Mutating a nanobody against a HicB family antitoxin

The target was a type II toxin-antitoxin system HicB family antitoxin from Betaproteobacteria, possibly a single domain of it: MVTFMAFVRRQADGSCTVEFPDLPGCVAVAAHPEHAGALAGDELARYLAALTQFGEPIPKPSSNAQLAHDPRRGNAELVAFGIDPRLLGLAHALTYHTL

The starting binder was a 121-residue nanobody with no reliably modelled position on the target: EVQLVESGGGLVQPGGSLRLSCAASGRSFSSAKMGWFRQAPGKGRELVASISSSGGSTYYPDSVEGRFTISRDNAKRMVYLQMNSLRAEDTAVYYCAALARDSSGRWRLYWGQGTQVTVSS

Predicted structure:
Amino acid sequence: MVTFMAFVRRQADGSCTVEFPDLPGCVAVAAHPEHAGALAGDELARYLAALTQFGEPIPKPSSNAQLAHDPRRGNAELVAFGIDPRLLGLAHALTYHTL
Amino acid sequence: EVQLVESGGGLVQPGGSLRLSCAASGRSFSSAKMGWFRQAPGKGRELVASISSSGGSTYYPDSVEGRFTISRDNAKRMVYLQMNSLRAEDTAVYYCAALARDSSGRWRLYWGQGTQVTVSS
């Protein structure tokens, strides 16, 4: 199990953005916050599978402590997303945890 | 910062051919690895072709090797996928993808919006 932290931001229009600081370009936008976790989990799985299929290694995740103090966080909530790299083809089975 | 727009999808009979195009804009195209991925309903997104930034190295999974050909024209900022001998199992949404390094040296992945390919009688 590998865990990536995401920055989650609620926008004024009610939408949510989920951004993975260790995975540049891995971003999900949910019109409704209740869908943000599933959309971000799908995007995370898709991103990691694409890296692997391009022949690139999966980056080492940053620690919670590192990201808690990261200037890019601002007012974002930190949320943990877990993925088993051996099960990347089963992205719908992804889970995540609120910190 | 790469923006990708696919075109060329459509309906085709089994055994037919189709050529997909991907127009790229942004500052990183010439240094990007480029690929075509496909996603059928209820399945994960899978790579069907990739090409190095120079165009000198290509890769295809066994399921499409010999039938699909990726190419790129760096002067025109275009990537192509020639699909021959199409089968029903090739039916999917096809996505152009770019993998480029950002200013910190980490890979950044970009996706197009996808173009539908349907192989049916």

All structures and binding outcomes here were computed, not measured. Numbering is sequential along each chain, not by an antibody scheme. Each mutant was built from and compared with the parent, the best design up to that point. Mutations are always in the binder.

The first mutant combined Lys33Leu in CDR1 with Leu99Trp and Arg106Ile in CDR3, none of which had known starting contacts. The set was predicted to be deleterious. Swapping charge for hydrophobic bulk produced no settled pose, and so no contacts to explain the result.

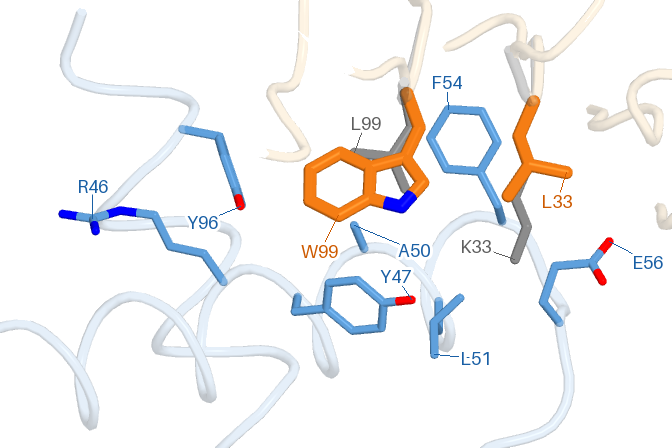
Leu99Trp and Lys33Leu near target Tyr47, Phe54 and Glu56, with the old binder overlaid on the new pose, old side chains gray, new ones orange and target residues blue. Only one of the repeated predictions is pictured each time, with dashes for its possible hydrogen bonds; the description keeps to bonds found in a majority of the models.

Lys33Asp, Arg101Leu and Arg108Lys reversed a CDR1 charge, removed one in CDR3 and kept another. The modelled interaction got weaker, and the binder's placement remained uncertain.

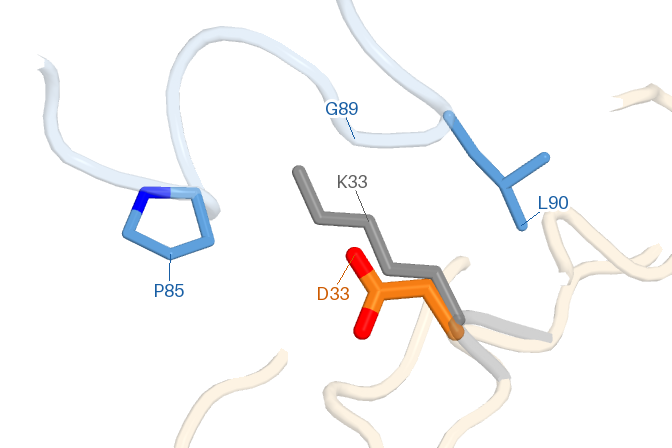
Lys33Asp near target Pro85, Gly89 and Leu90, with the old binder overlaid on the new pose.

Lys33Arg alone kept the positive charge on a longer side chain. It was predicted to be damaging, again without a dependable pose to show why.

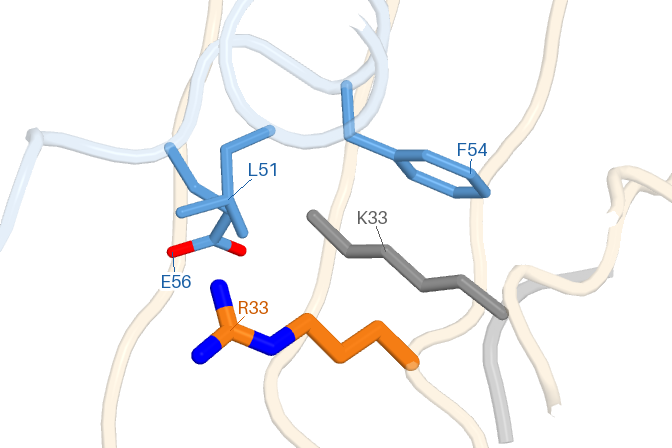
Lys33Arg with target Leu51, Phe54 and Glu56.

Lys33Tyr put an aromatic ring at the same site. Predicted binding weakened, and the complex stayed unresolved.

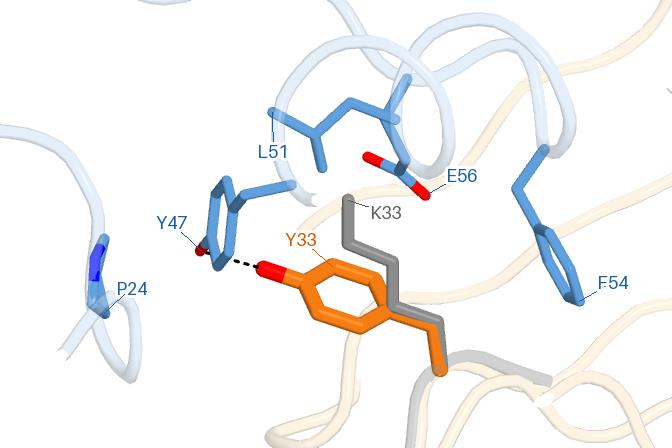
Lys33Tyr near target Tyr47, Phe54 and Glu56, with the old binder overlaid on the new pose.

Gly35Val added a side chain in CDR1, while Arg106Met removed a CDR3 charge. The pair was predicted to be deleterious and gave no trustworthy contacts. The starting design remained the parent.

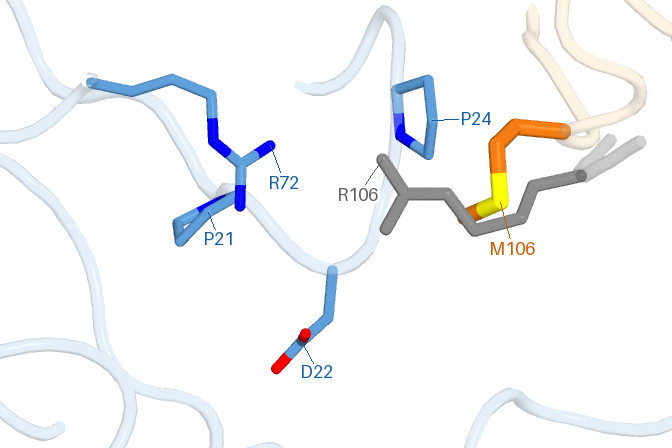
Arg106Met with target Pro21, Asp22, Pro24 and Arg72.

Trp107Leu shrank a CDR3 aromatic that had no established partner. The modelled interaction got much stronger, and this mutant became the parent. The binder now had a defined pose, with Leu107 against target Glu56 and Lys33 engaging target Phe54 and Glu56. The bulky indole may have prevented CDR3 from settling onto this surface.

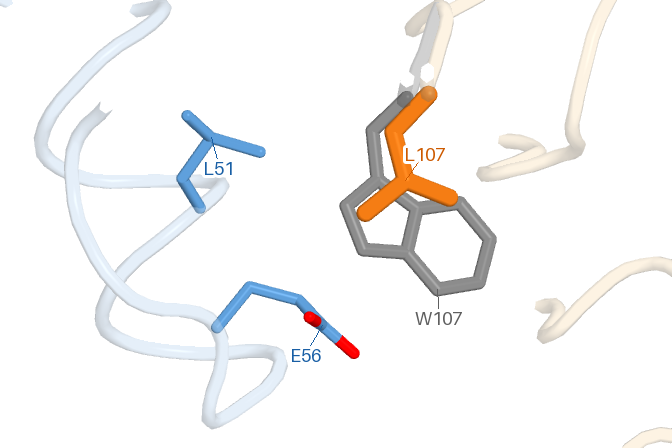
Trp107Leu with target Leu51 and Glu56.

Lys33Arg was then paired with Arg101Tyr. Lys33 had rested on target Phe54, hydrogen-bonded to its backbone and formed a salt bridge with Glu56, whereas Arg101 had no consistent partner. The pair was predicted to be neutral and was not kept. In a shifted pose, Arg33 retained the salt bridge but not the hydrogen bond, Tyr101 lay on target Gly25, and binder Arg106 and Leu107 bonded to the target backbone. Binder Phe37 and Arg45 lost contacts, so gains and losses may have cancelled.

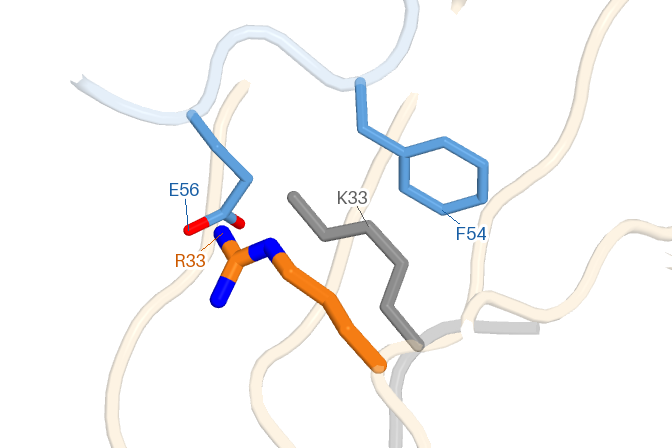
Lys33Arg with target Phe54 and Glu56.

Arg101Tyr, at that same unengaged position, was next combined with Arg108Asn, which replaced an arginine lying against target Pro24 and Gly25. This was predicted to be beneficial, and both mutations were carried forward. The pose shifted, with Tyr101 covering that loop and hydrogen-bonding to the Pro24 backbone. Asn108 hydrogen-bonded to target Arg46, binder Arg106 gained a salt bridge with target Glu43, and binder Arg45 no longer sat close to Arg46. Less positive charge around Arg46 plausibly helped, though neither mutation was tested alone.

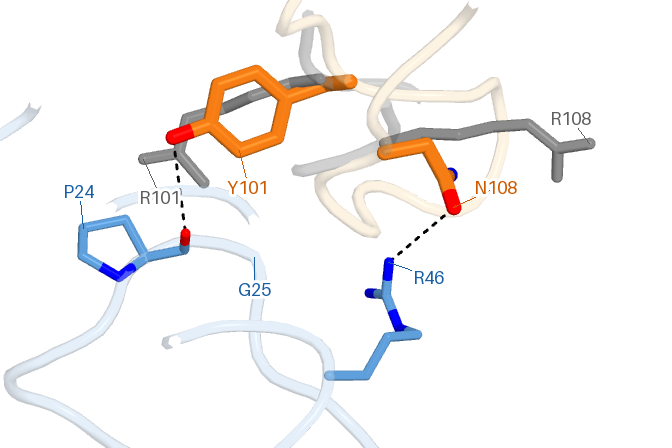
Arg108Asn and Arg101Tyr with target Pro24, Gly25 and Arg46, the old binder overlaid on the new pose.

Leu109Val shortened a CDR3 side chain that touched Ala50, Gln53 and Phe54 on the target helix. It was predicted to be tolerated, with no gain, and the parent stayed. Val109 still reached Ala50 and Phe54, suggesting that the lost contacts, its own with Gln53 and that of binder Ser50 with Phe54, mattered little.

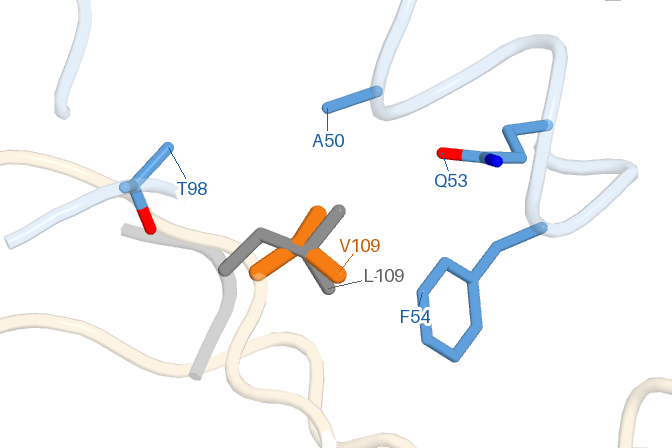
Leu109Val with target Ala50, Gln53 and Phe54.

Arg106Tyr and Asn108Ser altered the residues facing the helix's charged stretch. Arg106 had paired with target Glu43 while lying against the like-charged Arg46, and Asn108 had hydrogen-bonded to Arg46. The modelled interaction got much weaker, and no reliable pose remained. Tyrosine cannot form the salt bridge and serine has less reach, so either change could have loosened CDR3.

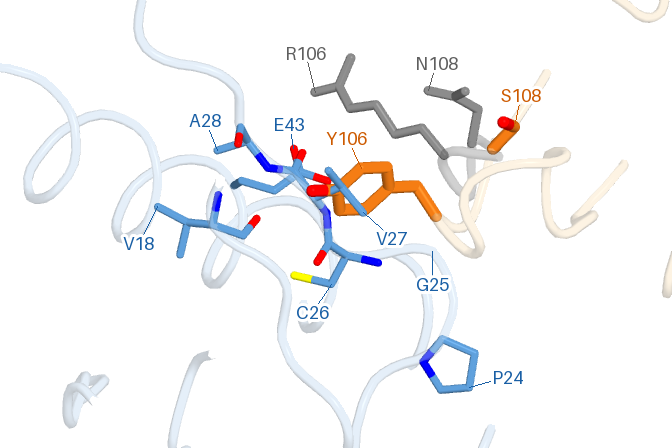
Arg106Tyr and Asn108Ser near target Gly25, Val27 and Glu43, with the mutant overlaid on the parent's pose.

Lys33Arg, Asn108Val and Leu109Arg came together. They replaced, respectively, the partner of target Phe54 and Glu56, the hydrogen bond to Arg46, and the leucine on Ala50, Gln53 and Phe54. The combination was predicted to be advantageous and became the parent. Arg33 preserved the lysine's contacts, and Val108 only grazed Arg46. Arg109 lay along Ala50 and Phe54 and hydrogen-bonded to Gln53, as suits a long aliphatic stem with a polar tip. Binder Ser50 traded packing on Phe54 for a hydrogen bond to its backbone, and binder Trp111 reached Gln53. These gains may have outweighed the hydrogen bonds lost by residues 101 and 108, but no single mutation could be credited.

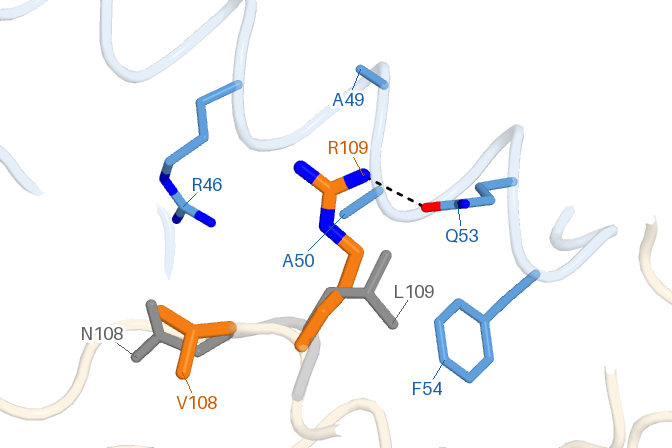
Leu109Arg and Asn108Val with target Arg46, Ala50, Gln53 and Phe54.

Arg106Thr and Leu107Ile placed beta-branched residues side by side in CDR3. Arg106 had held the salt bridge to target Glu43. Leu107 had by now nestled against target Gly25 and Tyr47, with its backbone hydrogen-bonded to Gly25 and Arg46. The pair was predicted to be strongly deleterious. Thr106 merely brushed the target, and Ile107 kept Tyr47 and Arg46 but lost Gly25. The missing salt bridge and backbone pairing were the likely costs.

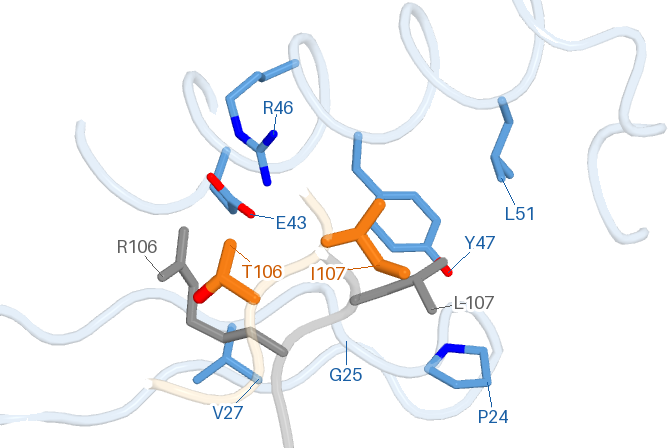
Leu107Ile and Arg106Thr with target Gly25, Glu43, Arg46 and Tyr47.

Ser50Asp in CDR2 and Leu99Tyr in CDR3 changed two neighbours of target Phe54. The serine had bonded to its backbone and the leucine had pressed against it. Predicted binding fell sharply. The binder adopted a different pose, with Tyr99 on target Thr17 and Val29 and Asp50 just reaching Val29. An added charge and a larger ring probably suited the space around Phe54 poorly.

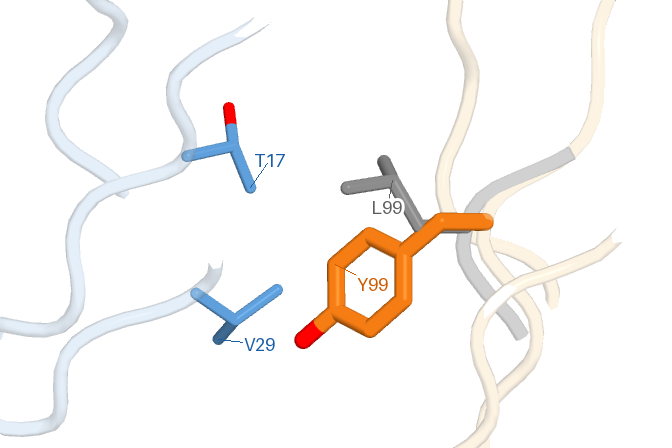
Leu99Tyr with target Thr17 and Val29, the old binder overlaid on the new pose.

Leu99Phe, Leu107Asn and Val108Gly changed the CDR3 contacts with target Phe54, with Gly25, Arg46 and Tyr47, and lightly with Arg46, respectively. They were predicted to be severely damaging, and the pose became indeterminate. Crowding at 99, lost hydrophobic packing at 107 and a more flexible loop were all possible causes.

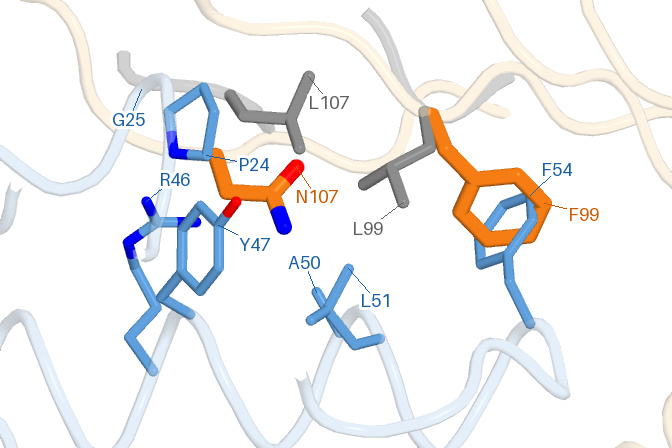
Leu107Asn and Leu99Phe near target Gly25, Tyr47 and Phe54, with the mutant overlaid on the parent's pose.

Gly35Tyr, Leu99Ile and Val108Ile followed. Gly35 had skimmed target Phe54, Leu99 had leaned on it, and Val108 had grazed Arg46. The modelled interaction got far weaker, with no stable placement. Tyrosine may have filled the room Phe54 needed, although the isoleucines could also have contributed.

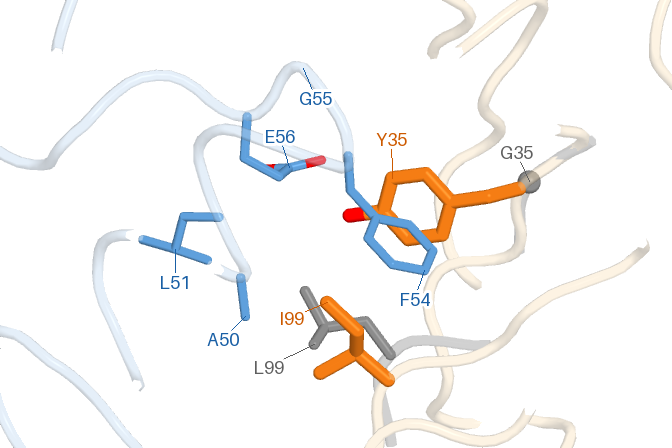
Leu99Ile and Gly35Tyr near target Ala50, Leu51 and Phe54, with the mutant overlaid on the parent's pose.

Ala97Gln enlarged a residue at the base of CDR3 that sat against target Phe54. On its own it was predicted to be highly deleterious, and the defined pose was lost. A longer, polar side chain probably could not fit beside the ring.

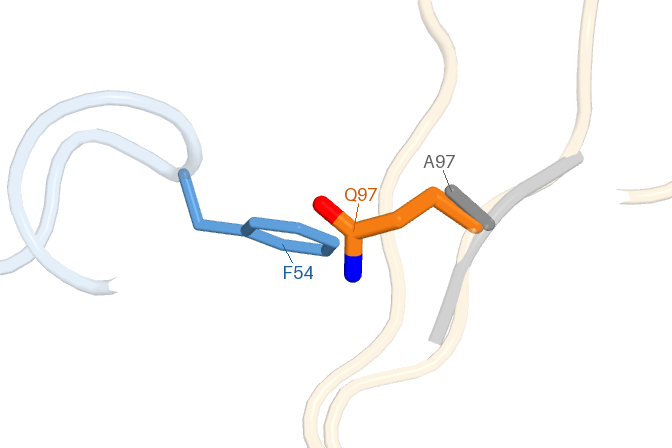
Ala97Gln near target Phe54, with the mutant overlaid on the parent's pose.

The best design overall carried Lys33Arg, Arg101Tyr, Trp107Leu, Arg108Val and Leu109Arg relative to the start. It had a confidently modelled interface and far stronger predicted binding: EVQLVESGGGLVQPGGSLRLSCAASGRSFSSARMGWFRQAPGKGRELVASISSSGGSTYYPDSVEGRFTISRDNAKRMVYLQMNSLRAEDTAVYYCAALAYDSSGRLVRYWGQGTQVTVSS

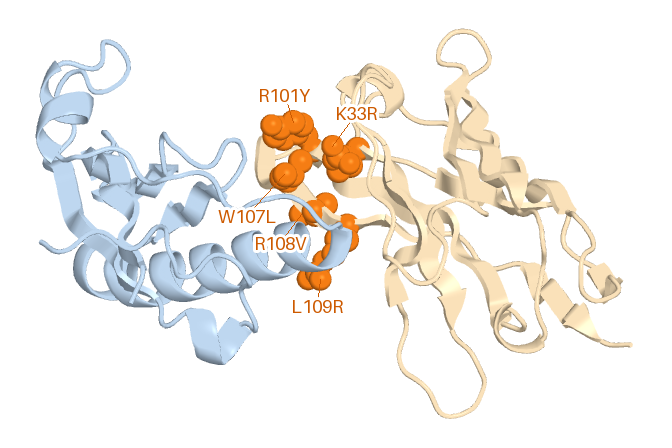
The final complex, with the target pale blue, the binder pale orange and side chains that differ from the start as orange spheres.

The predictions favored enclosing target Phe54 with binder Arg33, Phe37, Leu47, Ala97, Leu99 and Arg109, while Ser50 bonded to its backbone. Around that site they favored positive side chains at 33 for target Glu56 and at 106 for Glu43, and a long, polar-tipped residue at 109 for Gln53. Leucine at 107 suited target Gly25 and Tyr47, tyrosine at 101 covered Gly25, and modest uncharged residues at 108 sat acceptably beside Arg46. The predictions disfavored tryptophan at 107 and glutamine at 97. On the less certain evidence of combined mutations, they also argued against bulk at 35, aspartate at 50, and replacing Leu99, Arg106 or Leu107.